# Reading a minibinder's interface with a CoA-binding protein

The starting design was an 86-residue minibinder that rested two helices, and the loop between them, against a CoA-binding protein from Bacteroidota.

The target sequence, possibly a single domain of that protein: MVDYKTLVIGASVNPDRYSHKVVLKLLDSGIKVIPMGINQGNIADLVIVRPFEKQKDIHTVSIYIKPEIQKEYYKYIINLQPKRVLFNPGTENPIFSQILQKHNIYWENSCSLVLLSTNQYQS

The starting design: LSKRERFEALDEAIEYLLDADEDGFDFTETSFVALFKIFEGLTREEILDRFYRAQRARGPRPNDARLARAAEAALDELERRARARQ

Modelled complex:
């Protein structure tokens, strides 16, 4: 059984933000989720972890930060060795995608919330 | 998924995009390709009808024309990809 444990980078305490909604959707789908972001607080029972805190066994990294901010995460994400990195719409980054390709990390441009809503996240 | 469930997911995706545009994320043709490619079971007309309804419901926004052009260009691109697979 594949564990789809997901790190959400750019998670927000603001429930109107999709980086908040995707964390709730992951929880409702029974997927382990680690919200990471600069704003301290909670999403449901989960405490948002500070950027770059060490994590293990991350299957998926779901990106909700702008490309310019992603530069600070390149080394961190590469070292996590996730099975995939998902660039949500508006976060596409060809430079980072090429770096991920060179490190043999699968990536795609896709909307995590829609994949969850259409039962395509775990396929 | 039923066709109704596909429309509901599409509406959710469109709301994500329009909210993120207001938050300053830069949506391009590539962004719309990523969003629309998973709705290949819906027609171009069905997708655009939902997109334009959502824009109208929010009232005029500065990026409406640019977003509409990007959405249509993305559907053109997806049609080109489908033909290339022949």
């Amino acid at each position: 059984m594949v564990d789809y444990k997901t790190l959400v980078i750019g998670a927000s305490v603001n429930p109107d933000r999709y980086s908040h909604k995707v964390v709730l959707k992951l929880l409702d789908s029974g997927i382990k989720v680690i919200p990471m972001g600069i704003n301290q607080g909670n999403i449901a029972d989960l405490v948002i972890v500070r950027p770059f805190e060490k994590q293990k066994d991350i299957h998926t990294v779901s990106i909700y930060i702008k490309p310019e901010i992603q530069k600070e995460y390149y080394k961190y994400i590469i070292n996590l060795q996730p099975k995939r990195v998902l660039f949500n719409p508006g976060t596409e980054n060809p430079i980072f995608s090429q770096i991920l390709q060179k490190h043999n990390i699968y990536w795609e441009n896709s909307c995590s919330l829609v994949l969850l809503s259409t039962n395509q996240y775990q396929s | 998924l039923s066709k109704r469930e596909r429309f509901e997911a599409l509406d959710e995706a469109i709301e994500y995009l329009l909210d993120a545009d207001e938050d300053g994320f830069d949506f391009t043709e590539t962004s719309f390709v990523a969003l629309f490619k998973i709705f290949e079971g819906l027609t171009r007309e069905e997708i655009l009808d939902r997109f334009y309804r959502a824009q109208r419901a929010r009232g005029p926004r500065p990026n409406d024309a640019r977003l509409a052009r990007a959405a249509e260009a993305a559907l053109d691109e997806l049609e080109r990809r489908a033909r290339a697979r022949q």

From the binder's first helix, Y16 lay against target residues Y18, Y64 and P89, while E12 hydrogen-bonded to target S117 and D23 formed a salt bridge with target R17. In the loop, F25 and F27 together covered target K66 and the stretch from P89 to T91. The second helix ran past target E92, N109 and C111 toward the hydrophobic pair V114 and L115.

All structures here were modelled, and every effect on binding came from a computed score rather than a measurement. Each substitution was made in the best design so far, the working design, and judged against it.

## 1. F27Y

F27Y, in the binder's loop, was predicted to be harmless, though no improvement. Both rings rested on target P89 and G90. Elsewhere, binder D19 gained a hydrogen bond to target Y18 while binder Y16 lost one to the backbone of target P89, so the changes may have cancelled out. F27 stayed.

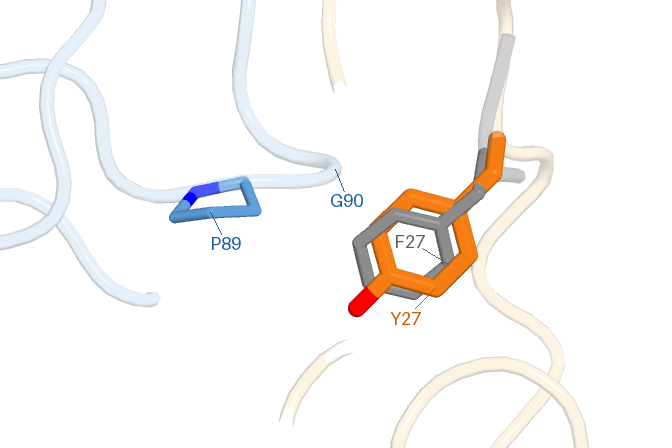
F27Y beside target P89 and G90, with the old side chain in gray, the new one in orange and target residues in blue. Here and below, any dashes link polar atoms that lie close in one sampled model; some don't hold up in repeat predictions, and the text doesn't count them.

## 2. E15W

Making E15W in the first helix left predicted binding about the same. The glutamate had only grazed target Y18, and the much larger tryptophan did no more. This position seemed too peripheral to make use of an aromatic ring, and the working design was unchanged.

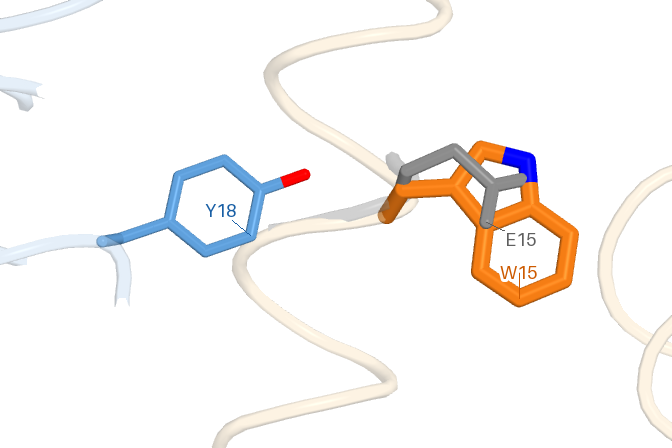
E15W with target Y18.

## 3. I38N

With I38N, in the second helix, the design was predicted to bind far better. Isoleucine had leaned on target V114 and L115. Asparagine kept V114, let go of L115 and reached target Q120 with a hydrogen bond, while binder K37 gained a hydrogen bond to target S110.

An amide can both donate and accept hydrogen bonds, which plausibly suited this border between a hydrophobic patch and a polar loop. I38N entered the working design.

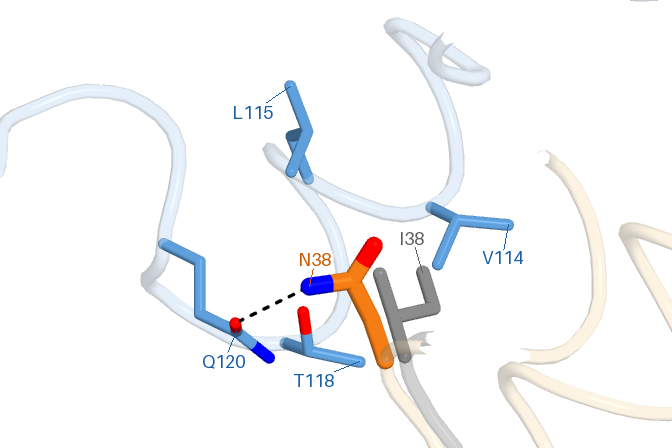
I38N among target V114, L115, T118 and Q120.

## 4. N38S

Shortening that residue through N38S gave a design far inferior by the score. Serine only brushed target V114 and Q120, and the hydrogen bond to Q120 was gone. Polarity alone was apparently insufficient without the length to span the gap, and N38 was retained.

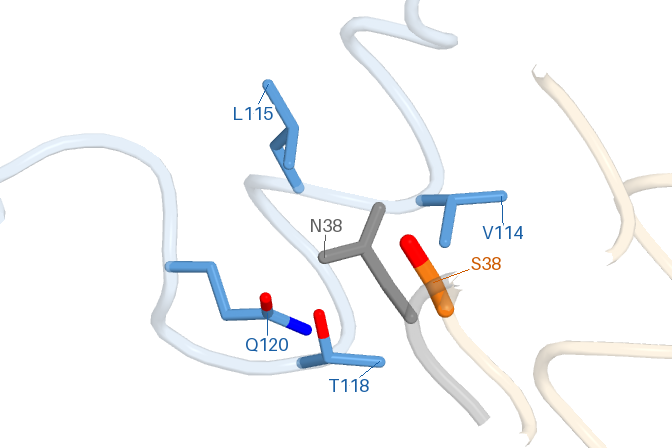
N38S among target V114, L115, T118 and Q120.

## 5. A9T

A9T, in the first helix, was predicted to be very harmful. Alanine had sat at the fringe of target S117 and T118. The threonine design could not be placed reliably on the target, so there were no new contacts to interpret. Threonine branches close to the backbone and favors helices less than alanine does, but that explanation remained a guess.

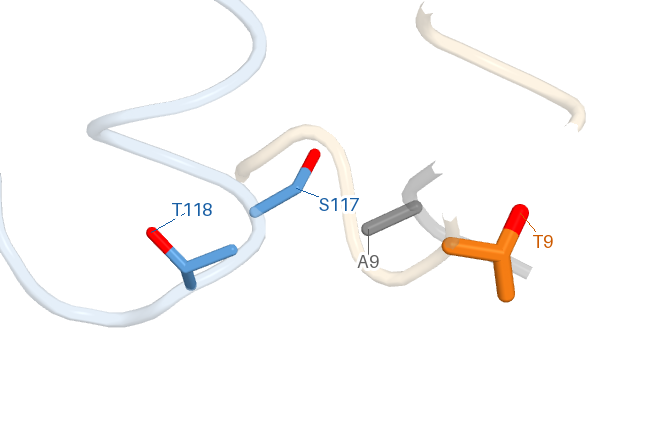
A9T laid onto the earlier design's pose, near target S117 and T118.

## 6. F39M

F39M, just past the second helix, was about neutral by the score. Methionine took over the ring's contact with target V114, suggesting that either hydrophobic side chain could serve. Binder E12 gained a salt bridge to target K25, and binder Y16 lost a backbone hydrogen bond to target Y18. The working design kept F39.

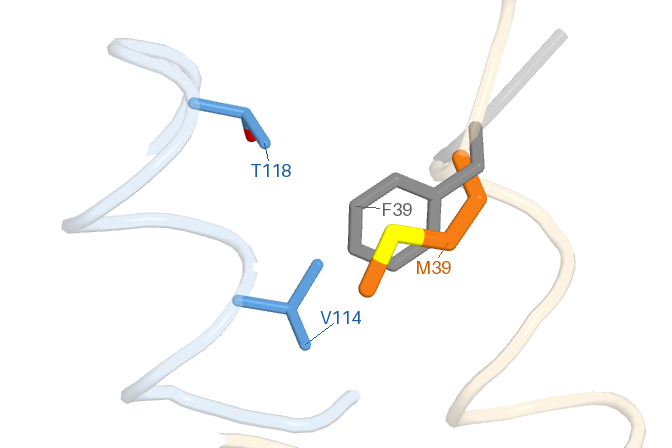
F39M beside target V114 and T118.

## 7. L35F

The design carrying L35F in the second helix was predicted to bind far worse. Phenylalanine met target P89 and C111 as leucine had, and binder A34 even added a contact with target S110. The contacts therefore did not explain the drop, although a rigid ring may have fitted the space poorly.

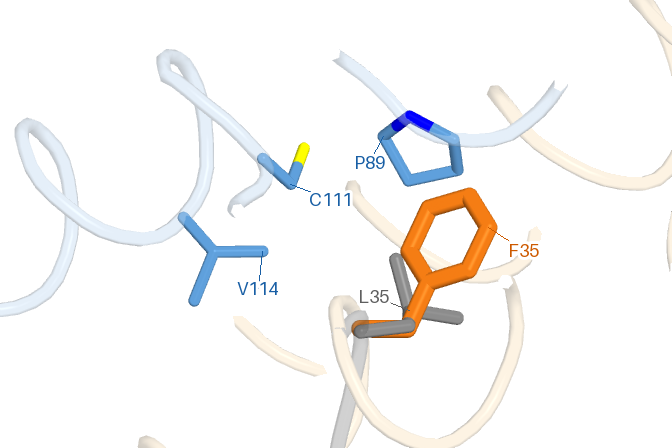
L35F with target P89, C111 and V114.

## 8. A13L

A13L, in the first helix, came out far inferior by the score. Alanine had scarcely reached target V114, whereas leucine pressed against target L113 and V114 and had a backbone hydrogen bond to target Y18. Meanwhile, binder K37 lost its hydrogen bond to target S110. The added bulk may have made local contacts at the expense of how the whole binder sat.

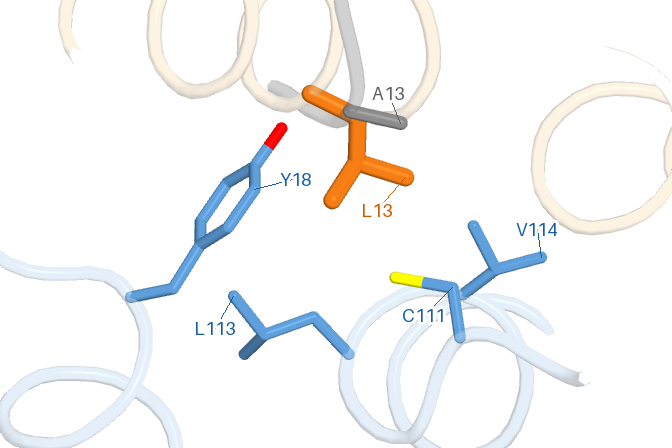
A13L among target Y18, C111, L113 and V114.

## 9. D23E

Lengthening an acidic residue of the first helix with D23E was predicted to be harmless. The salt bridge to target R17 survived, and glutamate also lay against that arginine. The extra contact brought no clear benefit, perhaps because the charges were already paired, so D23 remained.

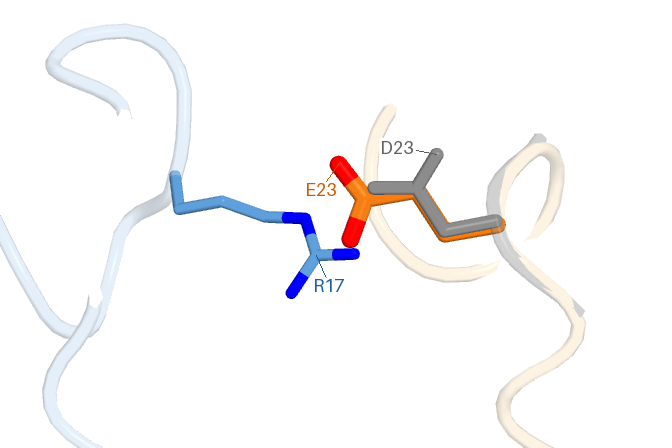
D23E with target R17.

## 10. L1V

At the binder's N-terminus, L1V made no appreciable difference to predicted binding. Valine touched target T118 just as leucine had, so the shorter hydrophobic side chain seemed adequate for this contact. The substitution was not carried forward.

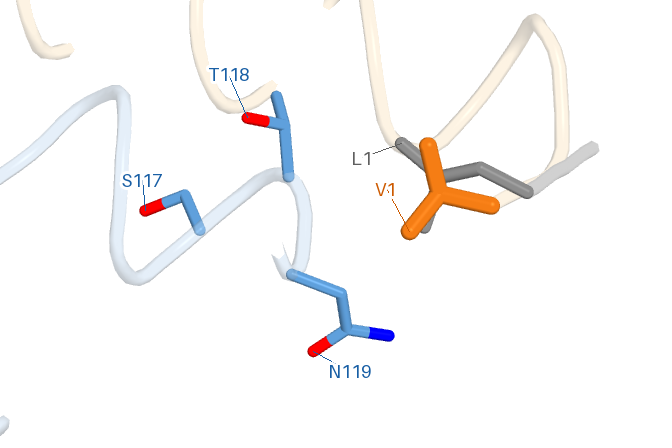
L1V near target S117, T118 and N119.

## 11. N38M

N38M was predicted to be harmful. Methionine spread from the second helix across target S110, C111, V114 and L115, but gave up the hydrogen bond to Q120. Binder K37 also lost its salt bridge to target E108 and its bond to the backbone of target N109, and binder S31 came away from target P89. Broader packing apparently did not repay those losses.

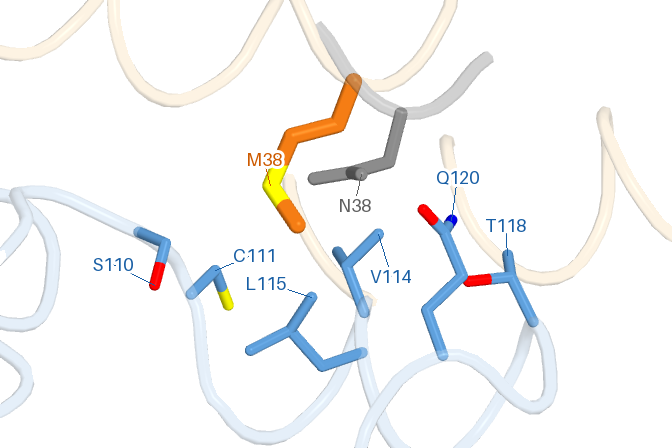
N38M among target S110, C111, V114, L115, T118 and Q120.

## 12. Y16I

With Y16I in the first helix, the design was predicted to bind worse. Tyrosine had spanned target Y18, Y64, P89 and C111 and hydrogen-bonded to the backbone of P89. Isoleucine touched only target Y18 and L113, and the backbone hydrogen bond to Y18 disappeared too. The site probably rewarded both tyrosine's reach and its polar tip.

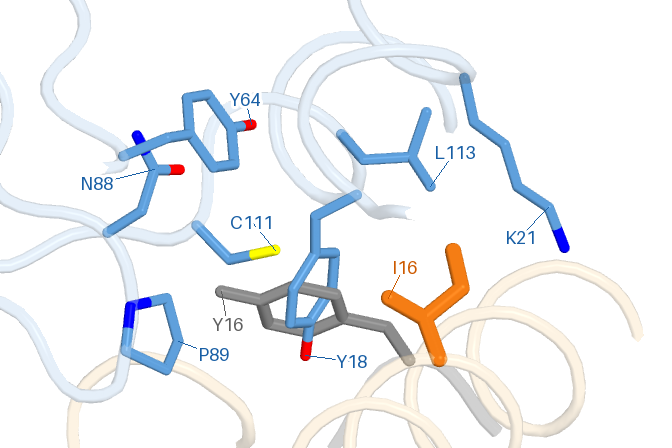
Y16I with surrounding target residues, including Y18, Y64, P89, C111 and L113.

## 13. A9L

A9L was inferior by the score. Leucine reached from the first helix to target V114 and S117, where alanine had made little contact, and binder E12 gained contact with target Y18. However, E12 lost its hydrogen bond to target S117, binder Y16 lost its backbone bond to target Y18, and binder L1 left target T118. Together with A9T, this suggested that the position was best kept small.

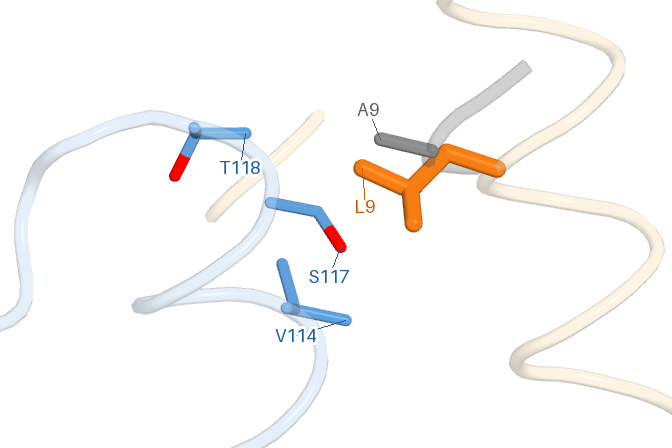
A9L beside target V114, S117 and T118.

## 14. A34L

Enlarging a second-helix residue with A34L was predicted to be very harmful. Leucine touched target N109, as alanine had. One helical turn away, though, binder K37 lost its salt bridge and hydrogen bonds to target E108, N109 and S110. Leucine may have crowded the lysine off that strand, and a new salt bridge from binder E12 to target K25 did not appear to compensate.

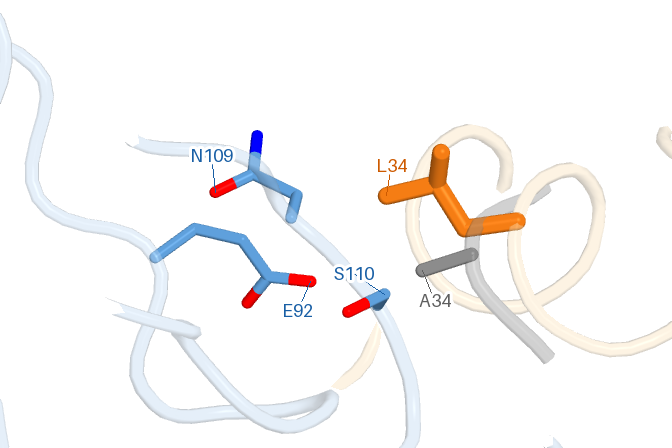
A34L with target E92, N109 and S110.

## 15. K37T

Replacing the lysine itself, with K37T, gave a design predicted to bind worse. Lysine had paired with the charge of target E108 and hydrogen-bonded to target S110 and the backbone of N109. Short, uncharged threonine kept no lasting contact with the target, supporting the idea that this polar network mattered.

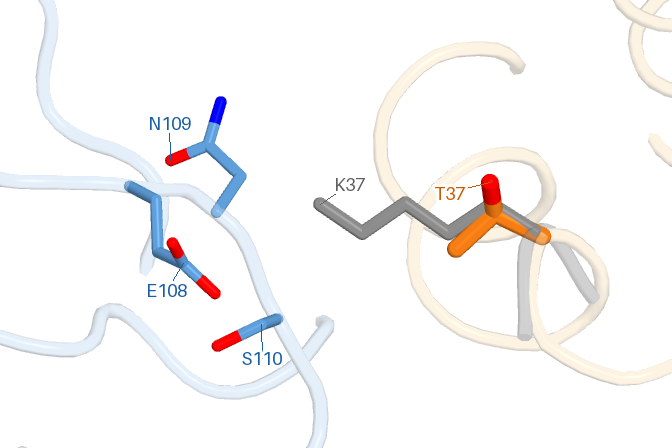
K37T beside target E108, N109 and S110.

## 16. E12G

E12G, in the first helix, was predicted to be harmful. The backbone hydrogen bond to target Y18 persisted, but removing the side chain erased the contact with target L113 and the hydrogen bond to target S117. Those losses were the likely cost, and E12 stayed.

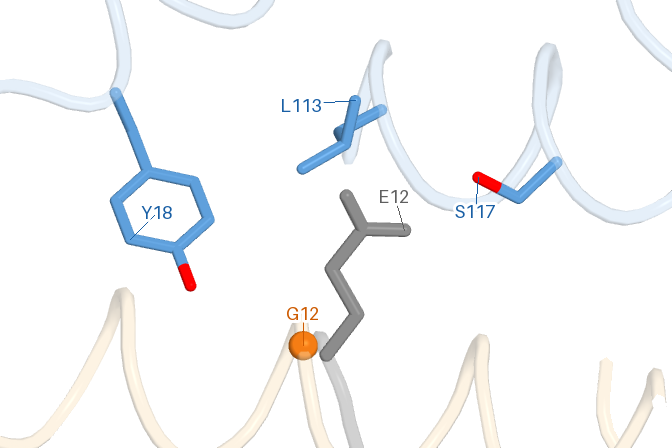
E12G with target Y18, L113 and S117.

## 17. F27I

F27I, in the connecting loop, was superior by the score. Isoleucine only skimmed target P89 and G90, where phenylalanine had rested. Binder T30 gained contact with target E92, while binder N38 lost its packing against target Q120 but kept the hydrogen bond.

These contacts gave no clear explanation. Since tyrosine had matched phenylalanine, removing the ring may have let the neighboring helix settle differently. F27I joined I38N in the working design.

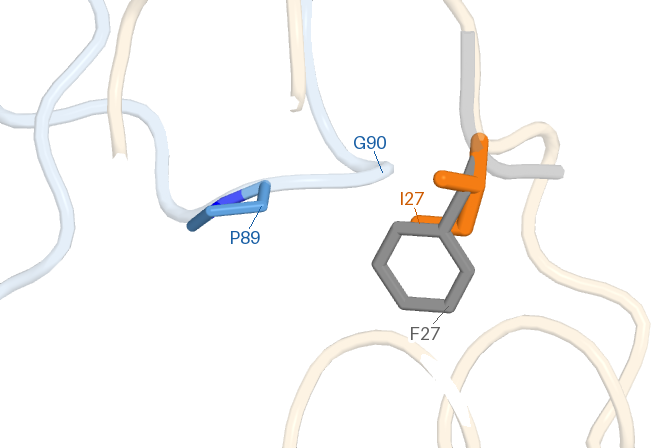
F27I beside target P89 and G90.

## 18. A13G

Trimming the first helix with A13G was predicted to be helpful. Glycine, like alanine, hardly met target V114, and the gains appeared elsewhere: binder I27 settled onto target P89, binder L35 onto target V114, and binder F39 onto target T118.

Glycine usually costs a helix some stability, but here the missing methyl group may have allowed a closer fit. That reading also agreed with the poor result for leucine. A13G was carried forward.

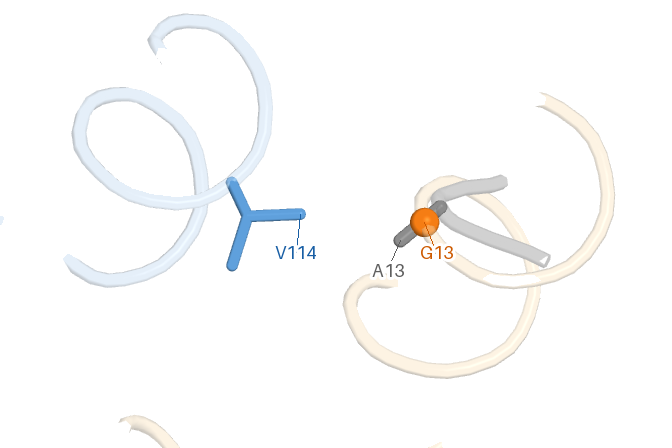
A13G with target V114.

## 19. N38L

N38L was predicted to be harmless, leaving the design about level. Leucine lay against target V114 and L115 and had a backbone hydrogen bond to target Q120, although binder K37 lost its bond to target S110. Leucine resembles asparagine in shape, so geometry may have mattered more than the amide, at least alongside F27I+A13G. N38 was kept.

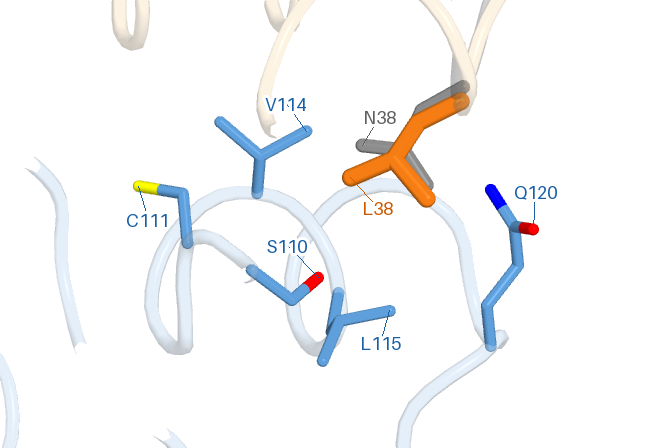
N38L among target S110, C111, V114, L115 and Q120.

## The resulting design and what the target favored

The best design overall was A13G+F27I+I38N, which was predicted to bind far better than the start and had a confidently modelled interface.

Its sequence: LSKRERFEALDEGIEYLLDADEDGFDITETSFVALFKNFEGLTREEILDRFYRAQRARGPRPNDARLARAAEAALDELERRARARQ

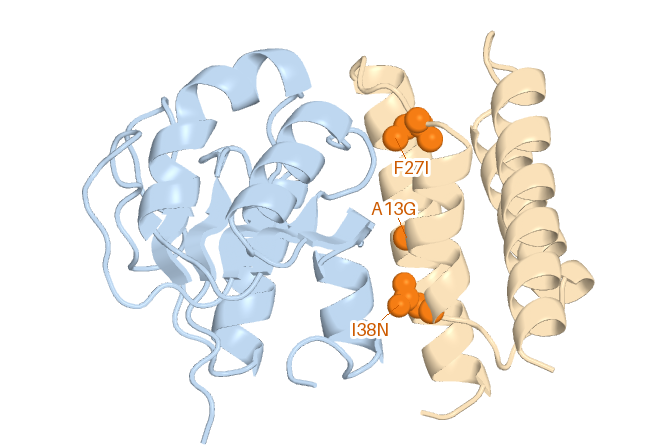
The whole final complex, with the target in pale blue, the binder in pale orange and side chains that differ from the start as orange spheres.

On the binder's first helix, the predictions favored a tyrosine at 16, reaching across target Y18, P89 and C111, and a glutamate at 12, bonded to target S117. On the second, they favored a long, positively charged side chain at 37 for the target strand from E108 to S110. Binder position 38 did best with asparagine or leucine, which both touched target V114 while keeping a hydrogen bond to target Q120. Serine, methionine and isoleucine lacked that bond and were inferior to asparagine by the score.

In the binder's loop, isoleucine was preferred to an aromatic ring at 27. The predictions tolerated either acidic residue at 23, opposite target R17, and similar hydrophobic residues at 1 and 39. Binder F25 and S31 also remained in the interface, but their contributions were untested.

The main thing to avoid was extra bulk where the binder's helices faced the target. The predictions favored alanine at 9 and 34, glycine at 13, and leucine over phenylalanine at 35, probably because smaller residues there let the rest of the interface reach its partners.